Side-chain edits in a nanobody designed against a Chryseobacterium DUF4352 protein

The nanobody covered a surface of strands and flanking loops on its target, a DUF4352 domain-containing protein from Chryseobacterium. All structures and binding outcomes described here were computed, and none was measured.

Target sequence: MKNILLAISLIGILSSCKDNDTDSPTLPQATQTGANTGGAIVNGKIWVSKTEQSTVAALGNNTTYELVNNEYSLKIHLRNADNPSGNTIQILLVSHQDFGIGDYPLSENDQGLYYNSSKIYSTNHENMGTLTITKFDKANQIISGTFSFKAQYYYDGDTVTITDGRFDRKYQ

Starting nanobody sequence: QLQLVESGGGLVQAGGSMRLSCAASGSIGQYALGWHRQAPGKQRELVAAIAVESTGYDDSVKGRFTISRDNTKNTVYLQMNSLKVEDTAVYYCARRLNSRPEYDYWGQGTQVTVSS

Predicted starting complex, target first:
Amino acid sequence: MKNILLAISLIGILSSCKDNDTDSPTLPQATQTGANTGGAIVNGKIWVSKTEQSTVAALGNNTTYELVNNEYSLKIHLRNADNPSGNTIQILLVSHQDFGIGDYPLSENDQGLYYNSSKIYSTNHENMGTLTITKFDKANQIISGTFSFKAQYYYDGDTVTITDGRFDRKYQ
Amino acid sequence: QLQLVESGGGLVQAGGSMRLSCAASGSIGQYALGWHRQAPGKQRELVAAIAVESTGYDDSVKGRFTISRDNTKNTVYLQMNSLKVEDTAVYYCARRLNSRPEYDYWGQGTQVTVSS
């Protein structure tokens, strides 16, 4: 596969010979500019976040960093805007200390979520993960990083595996 | 030391409306929250629940009650419309982790009395 792709790509790179990839979305680059991008591999399939500019959703941008009652709350919210069954990847962390660049375990309390209107998959004691923050520019309200986790719908035990996660968001 | 404090209960005429509030002392984003009620001589029952952006209702209150939350105020609301005498109960706010079905912390409750 790669050798065939390399040979064809060398010929096609110089012209309009593009891979016919209408059925093959690509993960966004892991930038750190506040590009409002995100994506992951969800159960082996590419999943791409698409920030929607709706009246309700546009107010929140839904990625937030807040300090209330001496508790920092970080929500990373990545949504595929194709409703009605759009799935959401959300990462929630709370701390009495300011967040910054670093690695953050995801489990029962600091959570990775994958959800829609019918099922909420969450990390737990047996299904865990990591958020890595690679940029946290509080002056320009930019947060960027990578993630991976396994999450479970508790009621039936079904799981979802999320790998190669990345985001580059402006936050509220 | 999360605390849940219900407010907004009281006396209301049948057909009226009332809004209950549940104020949390800390972040609620990692939790699902539920309003439960207990009428005299009855078992406590789940009335409405909210988890992340999903809501659910008992059939007896669908279309009349609306659960919502404001994470910036760490508060969950229950808007109760078209109240009936059978809605009379002590209403409890409770929480569970998004990852678990068990409610592990409960407020003290607030009385709602619906008069005919």

Residues are numbered sequentially along each chain, without an antibody scheme. In the starting design, CDR1 lay against target strand residues E71, V94 and Q111, and CDR2 rested on target Y115 and I120. CDR3 also reached target Q111, along with loop residues E108, Y154 and Y155. Each step made one edit to the binder and was compared with the running best, initially this starting design.

Step 1. G29→F in CDR1 was predicted to improve affinity. Glycine had only grazed target L92, whereas phenylalanine packed against target S73, K75 and L92. The gain probably came from covering strand surface that a residue with no side chain had left open. The edit was carried forward.

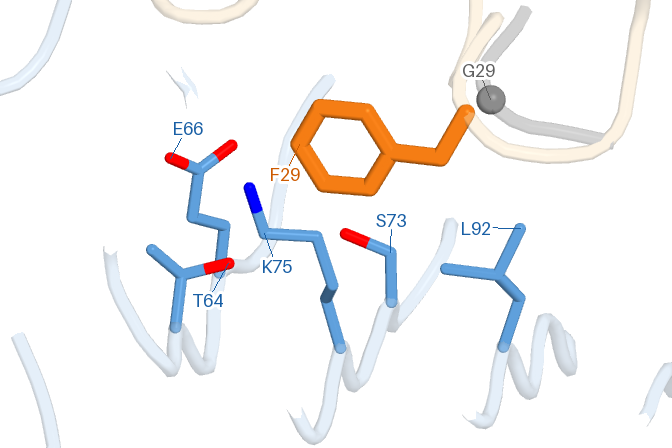
G29→F near target S73, K75 and L92, with the old side chain in gray, the new one in orange and target residues in blue. Each close-up shows one of several predicted models, with close polar atoms joined by dashes; the description keeps to bonds found in a majority of the models.

Step 2. For S27→D in CDR1, the computed binding outlook was strongly negative. Serine had made a backbone hydrogen bond to target E71, and the variant could not be placed reliably. Repulsion between aspartate and that glutamate was a plausible cause. Serine was retained.

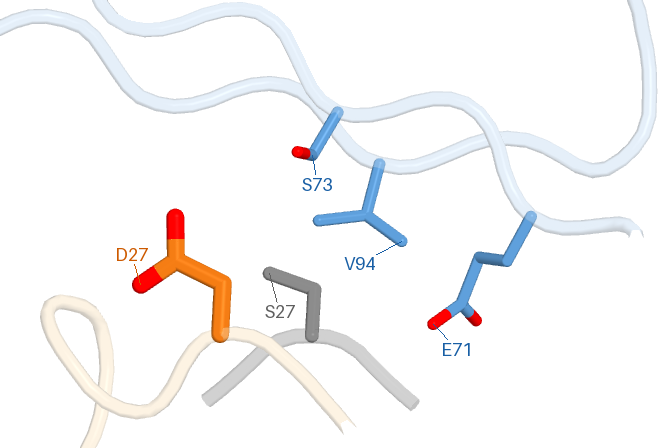
S27→D with target E71, S73 and V94.

Step 3. When V52→Y was introduced in CDR2, the prediction was a severe impairment. Valine had rested against target Y115 and I120, while tyrosine yielded no dependable binding arrangement. The ring may have been too large for a space that suited a compact hydrophobic group, and valine stayed.

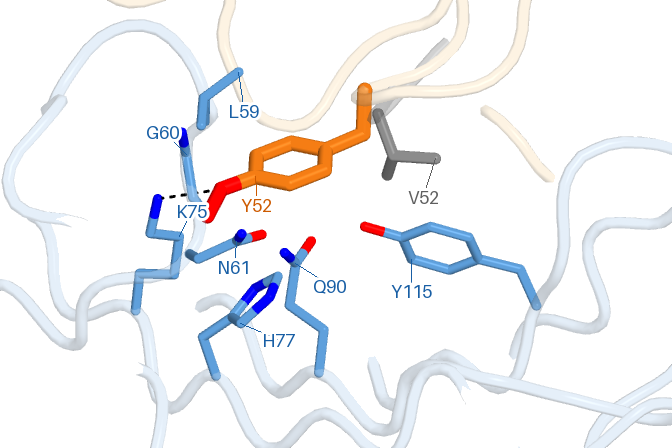
V52→Y among target residues including H77, Q90 and Y115.

Step 4. S54→N was modeled in CDR2 and appeared to enhance binding. Serine had made only glancing contact with target N116 and S117. Asparagine hydrogen-bonded to the backbone of target N116 and lay against S117 and I120, suggesting that its longer side chain brought a polar group within reach of the loop. It joined F29 in the running best.

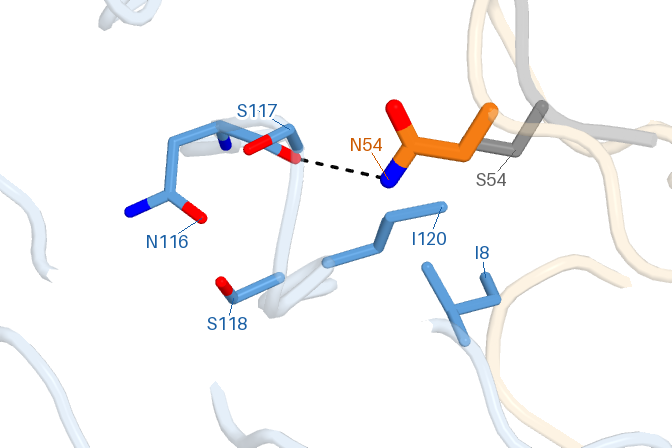
S54→N beside target N116, S117 and I120.

Step 5. The S99→G variant in CDR3 was predicted to bind worse and was dropped. Serine had skimmed target E108, S122, T123, N124 and Y154; glycine skimmed target I120, S122 and Y154, and the binder shifted. CDR3 gained contacts through N98 and R100, but binder Q30 and N54 lost their hydrogen bonds and V52 left target I120. Added loop flexibility may have favored CDR3 contacts at the expense of the other loops.

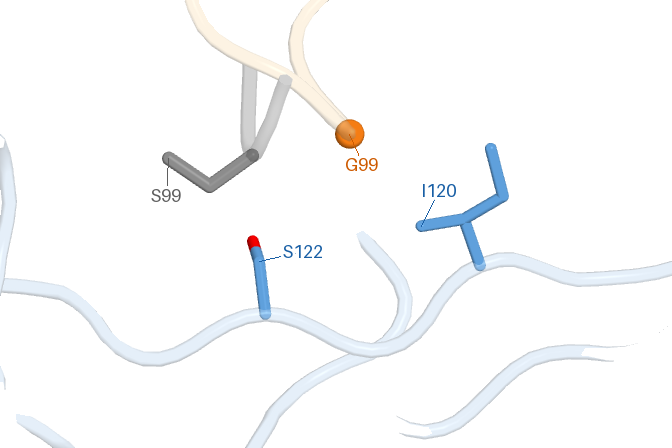
S99→G near target I120 and S122, with the old binder laid onto the new pose.

Step 6. According to the structural model, N54→D decreased binding. The hydrogen bond to the target N116 backbone and the packing against S117 and I120 gave way to faint contact, and binder E53 no longer packed against target Y115. Aspartate resembles asparagine in size but lacks its side-chain hydrogen-bond donor, which probably explained the loss. Asparagine was kept.

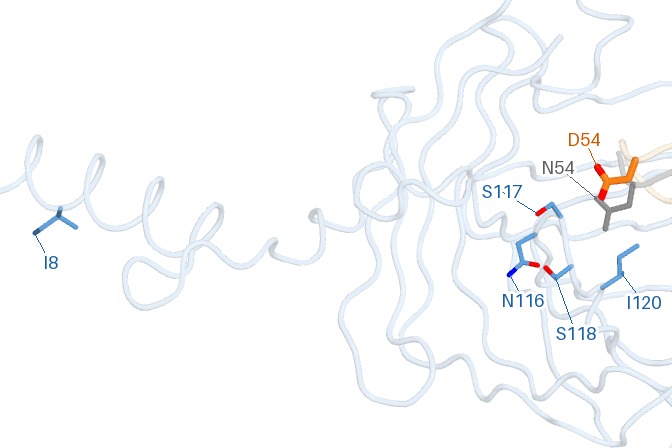
N54→D beside target N116, S117 and I120.

Step 7. R96→S in CDR3 was predicted to weaken affinity greatly. Arginine had only brushed target Y155, yet the variant had no well-defined position on the target. So slight a contact did not explain the result, and arginine remained.

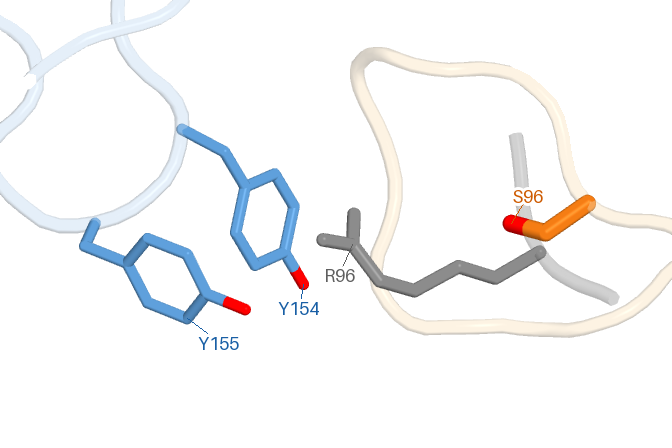
R96→S with target Y154 and Y155.

Step 8. The modeled outlook for N98→W in CDR3 was much poorer binding. Tryptophan preserved a hydrogen bond to target Q111 and added packing against Q111, L113 and I120. However, binder V52, E53 and N54 lost their packing against target I120, Y115 and S117, respectively. The bulky ring seemed to gain its contacts by crowding CDR2, and the edit was discarded.

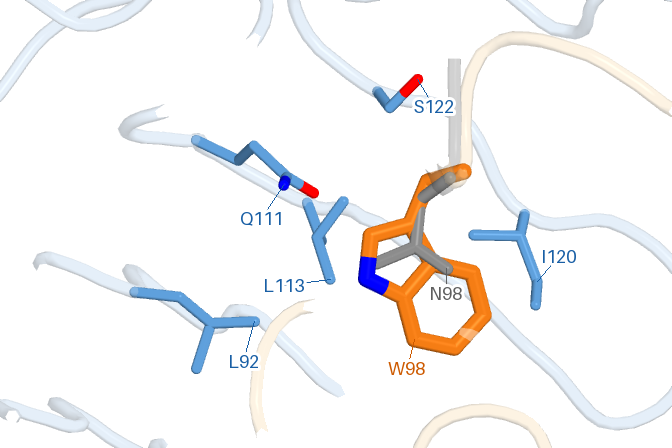
N98→W with target Q111, L113 and I120.

Step 9. With R96→M introduced, the computed verdict was a large impairment. The marginal contact with target Y155 again offered no explanation, and no reliable complex emerged. Since neither serine nor the longer methionine could substitute, arginine's charged end may have helped to shape CDR3. The running best was unchanged.

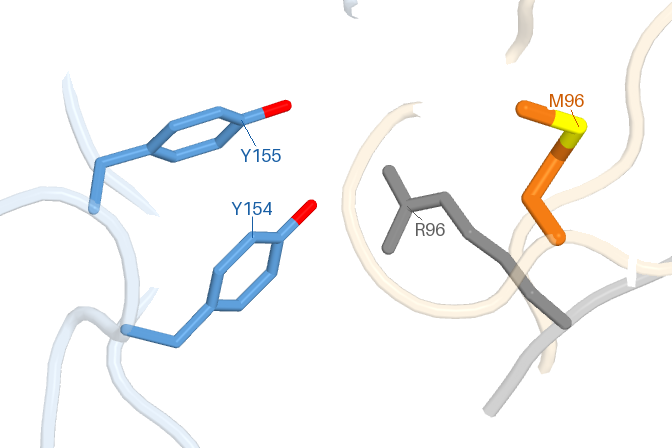
R96→M near target Y154 and Y155, with the variant laid onto the earlier design's pose.

Step 10. As modeled, E53→L in CDR2 impaired binding severely. Glutamate had both hydrogen-bonded to and packed against target Y115. Leucine contacted target H77, T88, Q90 and Y115 without that bond, while binder V52 lost its packing and N54 its hydrogen bond. Glutamate, which was retained, may have held CDR2 in register in a way that wider nonpolar contact could not.

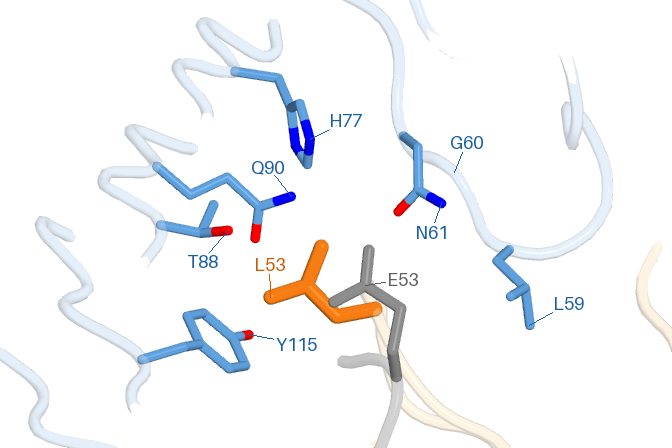
E53→L with target H77, T88, Q90 and Y115.

Step 11. The F29→I variant was expected to bind better and became the running best, with N54 still in place. Isoleucine gave up the ring's contacts with target S73 and K75, kept L92 and added V94. Binder framework residue T72 also came against target E66. A branched aliphatic side chain apparently fitted the target's leucine and valine better, although the framework contact may have contributed.

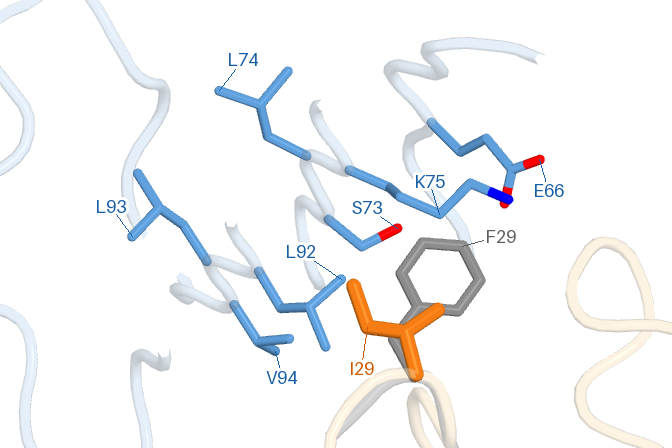
F29→I with target E66, S73, K75, L92 and V94.

Step 12. In the structural model, N98→R sharply decreased binding. Asparagine had hydrogen-bonded to target Q111 and lain against L113; arginine bonded to target Q90 instead, and the binder moved. New contacts formed at target V68 and Y154, but binder Q30 lost its hydrogen bond and V52 its packing. As with tryptophan, a larger residue seemed to unseat neighboring contacts, so asparagine stayed.

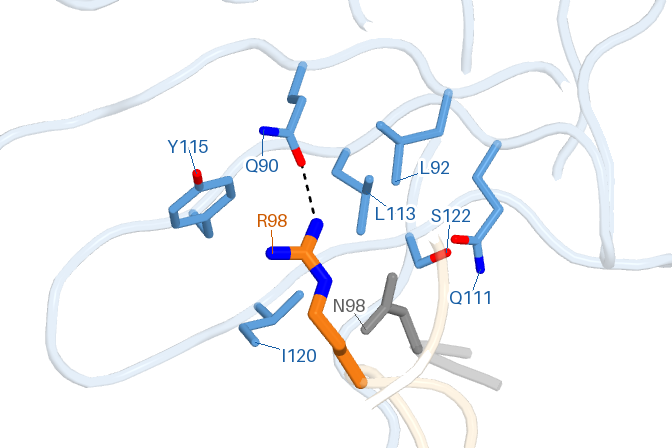
N98→R with target Q90, Q111, L113, Y115 and I120.

Step 13. G26→A in CDR1 left predicted affinity about as it was. Both residues only grazed target E71, consistent with a peripheral position where a methyl group had little to meet. The edit was not adopted.

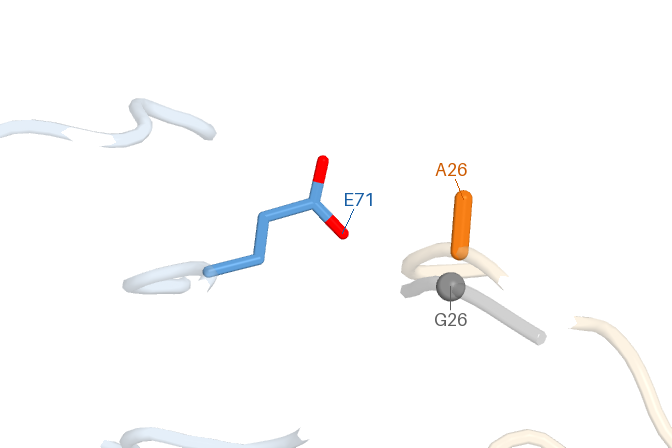
G26→A beside target E71.

Step 14. For S99→I, the predicted outlook was strongly unfavorable. Serine had sat lightly against the target around S122, N124 and Y154, and the isoleucine variant could not be docked with confidence. Taken with the glycine result, this suggested a tight polar site that tolerated neither bulk nor extra flexibility. Serine was kept.

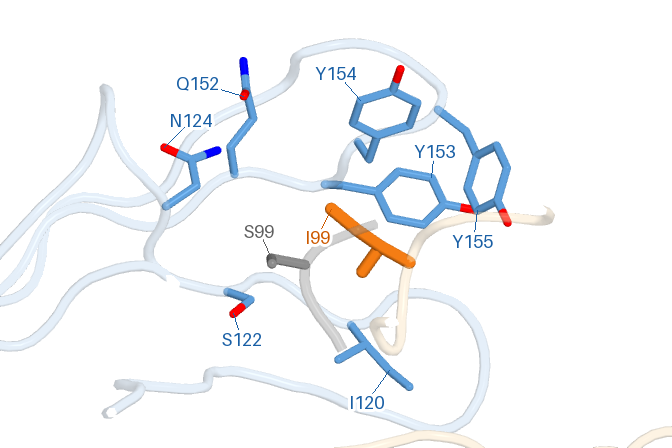
S99→I near target S122, N124 and Y154, with the variant laid onto the earlier design's pose.

Step 15. Introducing L97→R in CDR3 brought essentially no change in computed binding. Leucine had lain at the fringe of target E108, N109 and Q111, whereas arginine packed against E108. Binder S99 gained a hydrogen bond to that glutamate, and binder I29 exchanged target V94 for K75. These changes gave no net advantage, and leucine remained.

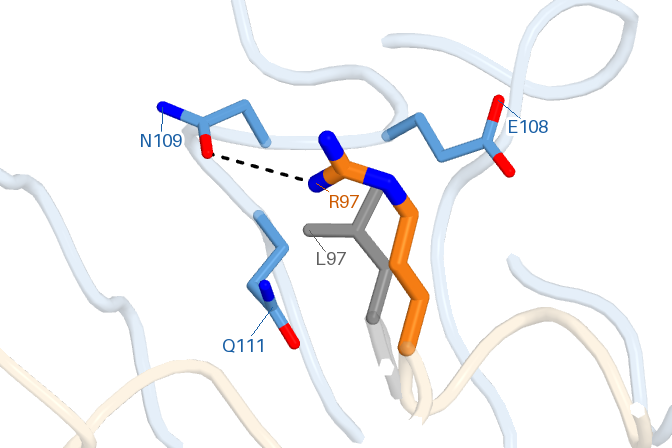
L97→R with target E108, N109 and Q111.

Step 16. S27→L was modeled and appeared to leave binding largely unaffected. Leucine kept the backbone hydrogen bond to target E71 and the contact with V94, and added packing against V68 and E71. Binder S99 gained a hydrogen bond to target E108, but binder I29 and T72 parted from target V94 and E66, respectively. Serine was retained, although tolerance of leucine suggested that aspartate's charge, more than its size, had been the problem.

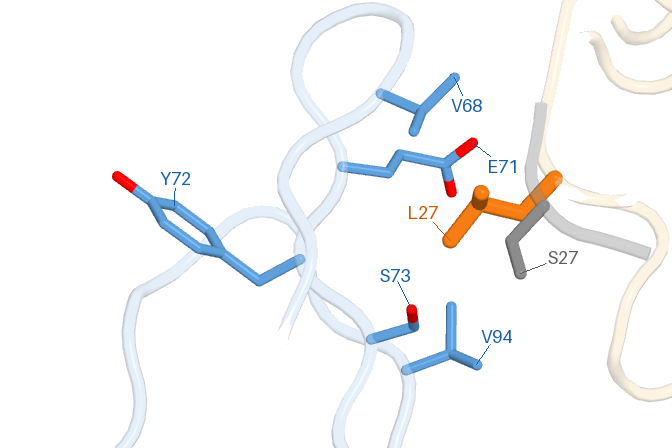
S27→L with target V68, E71 and V94.

Step 17. The R100→K variant in CDR3 showed no clear predicted gain or loss. Lysine maintained the salt bridge to target E108 and also packed against it, while binder T72 lost contact with target E66. Either positively charged residue seemed adequate, and arginine stayed in the running best.

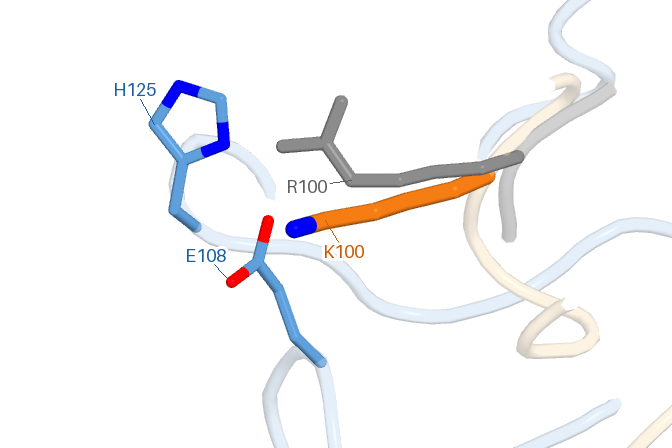
R100→K with target E108 and H125.

Step 18. According to the model, E53→K greatly decreased binding. Lysine packed against target Y115, N116 and I120 and hydrogen-bonded to the N116 backbone, but lacked glutamate's hydrogen bond to Y115. Leucine had also lacked it, so that bond or the negative charge probably mattered more than additional contact. The edit was rejected.

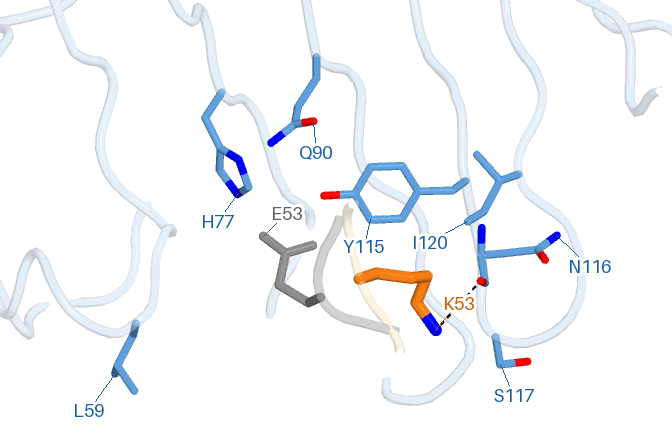
E53→K with target Y115, N116 and I120.

The best design overall was the one from step 11, which differed from the start by G29→I and S54→N. It was predicted to bind far better than the starting design, with a confidently modeled interface.

Final nanobody sequence: QLQLVESGGGLVQAGGSMRLSCAASGSIIQYALGWHRQAPGKQRELVAAIAVENTGYDDSVKGRFTISRDNTKNTVYLQMNSLKVEDTAVYYCARRLNSRPEYDYWGQGTQVTVSS

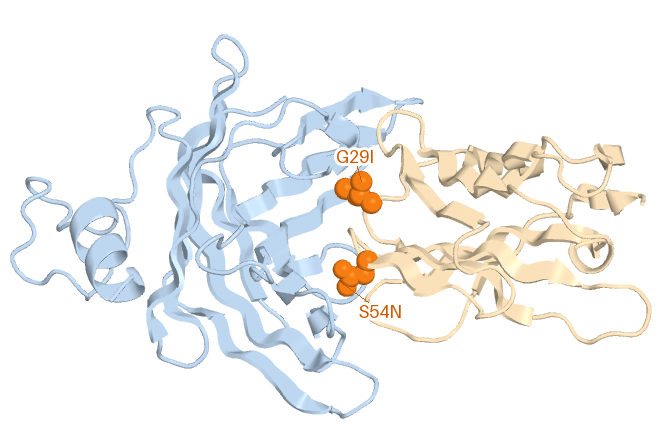
The final complex, with the target in pale blue, the binder in pale orange and the side chains that differ from the start as orange spheres.

In CDR1, the predictions favored a hydrophobic side chain at position 29, with isoleucine against target L92 and V94 the best of those tried. In CDR2, they favored compact V52 against target Y115 and I120, acidic E53 hydrogen-bonded to target Y115, and an amide at position 54 able to donate to the target N116 backbone. In CDR3, they favored arginine at 96, modestly sized asparagine at 98 facing target Q111, and small, polar serine at 99; either arginine or lysine at 100 served to pair with target E108. Binder Q30, against target V94 and Q111, and binder P101, against target Y154 and Y155, also formed part of the interface but were not varied.

Binder positions 26, 27 and 97 each accepted an edit without predicted benefit. The predictions argued against aspartate at 27 or 54, added bulk at 52, 98 or 99, glycine at 99, and replacement of E53 or R96. Extra local contacts did not help when they came at the cost of CDR2's fit against the target from Y115 to I120.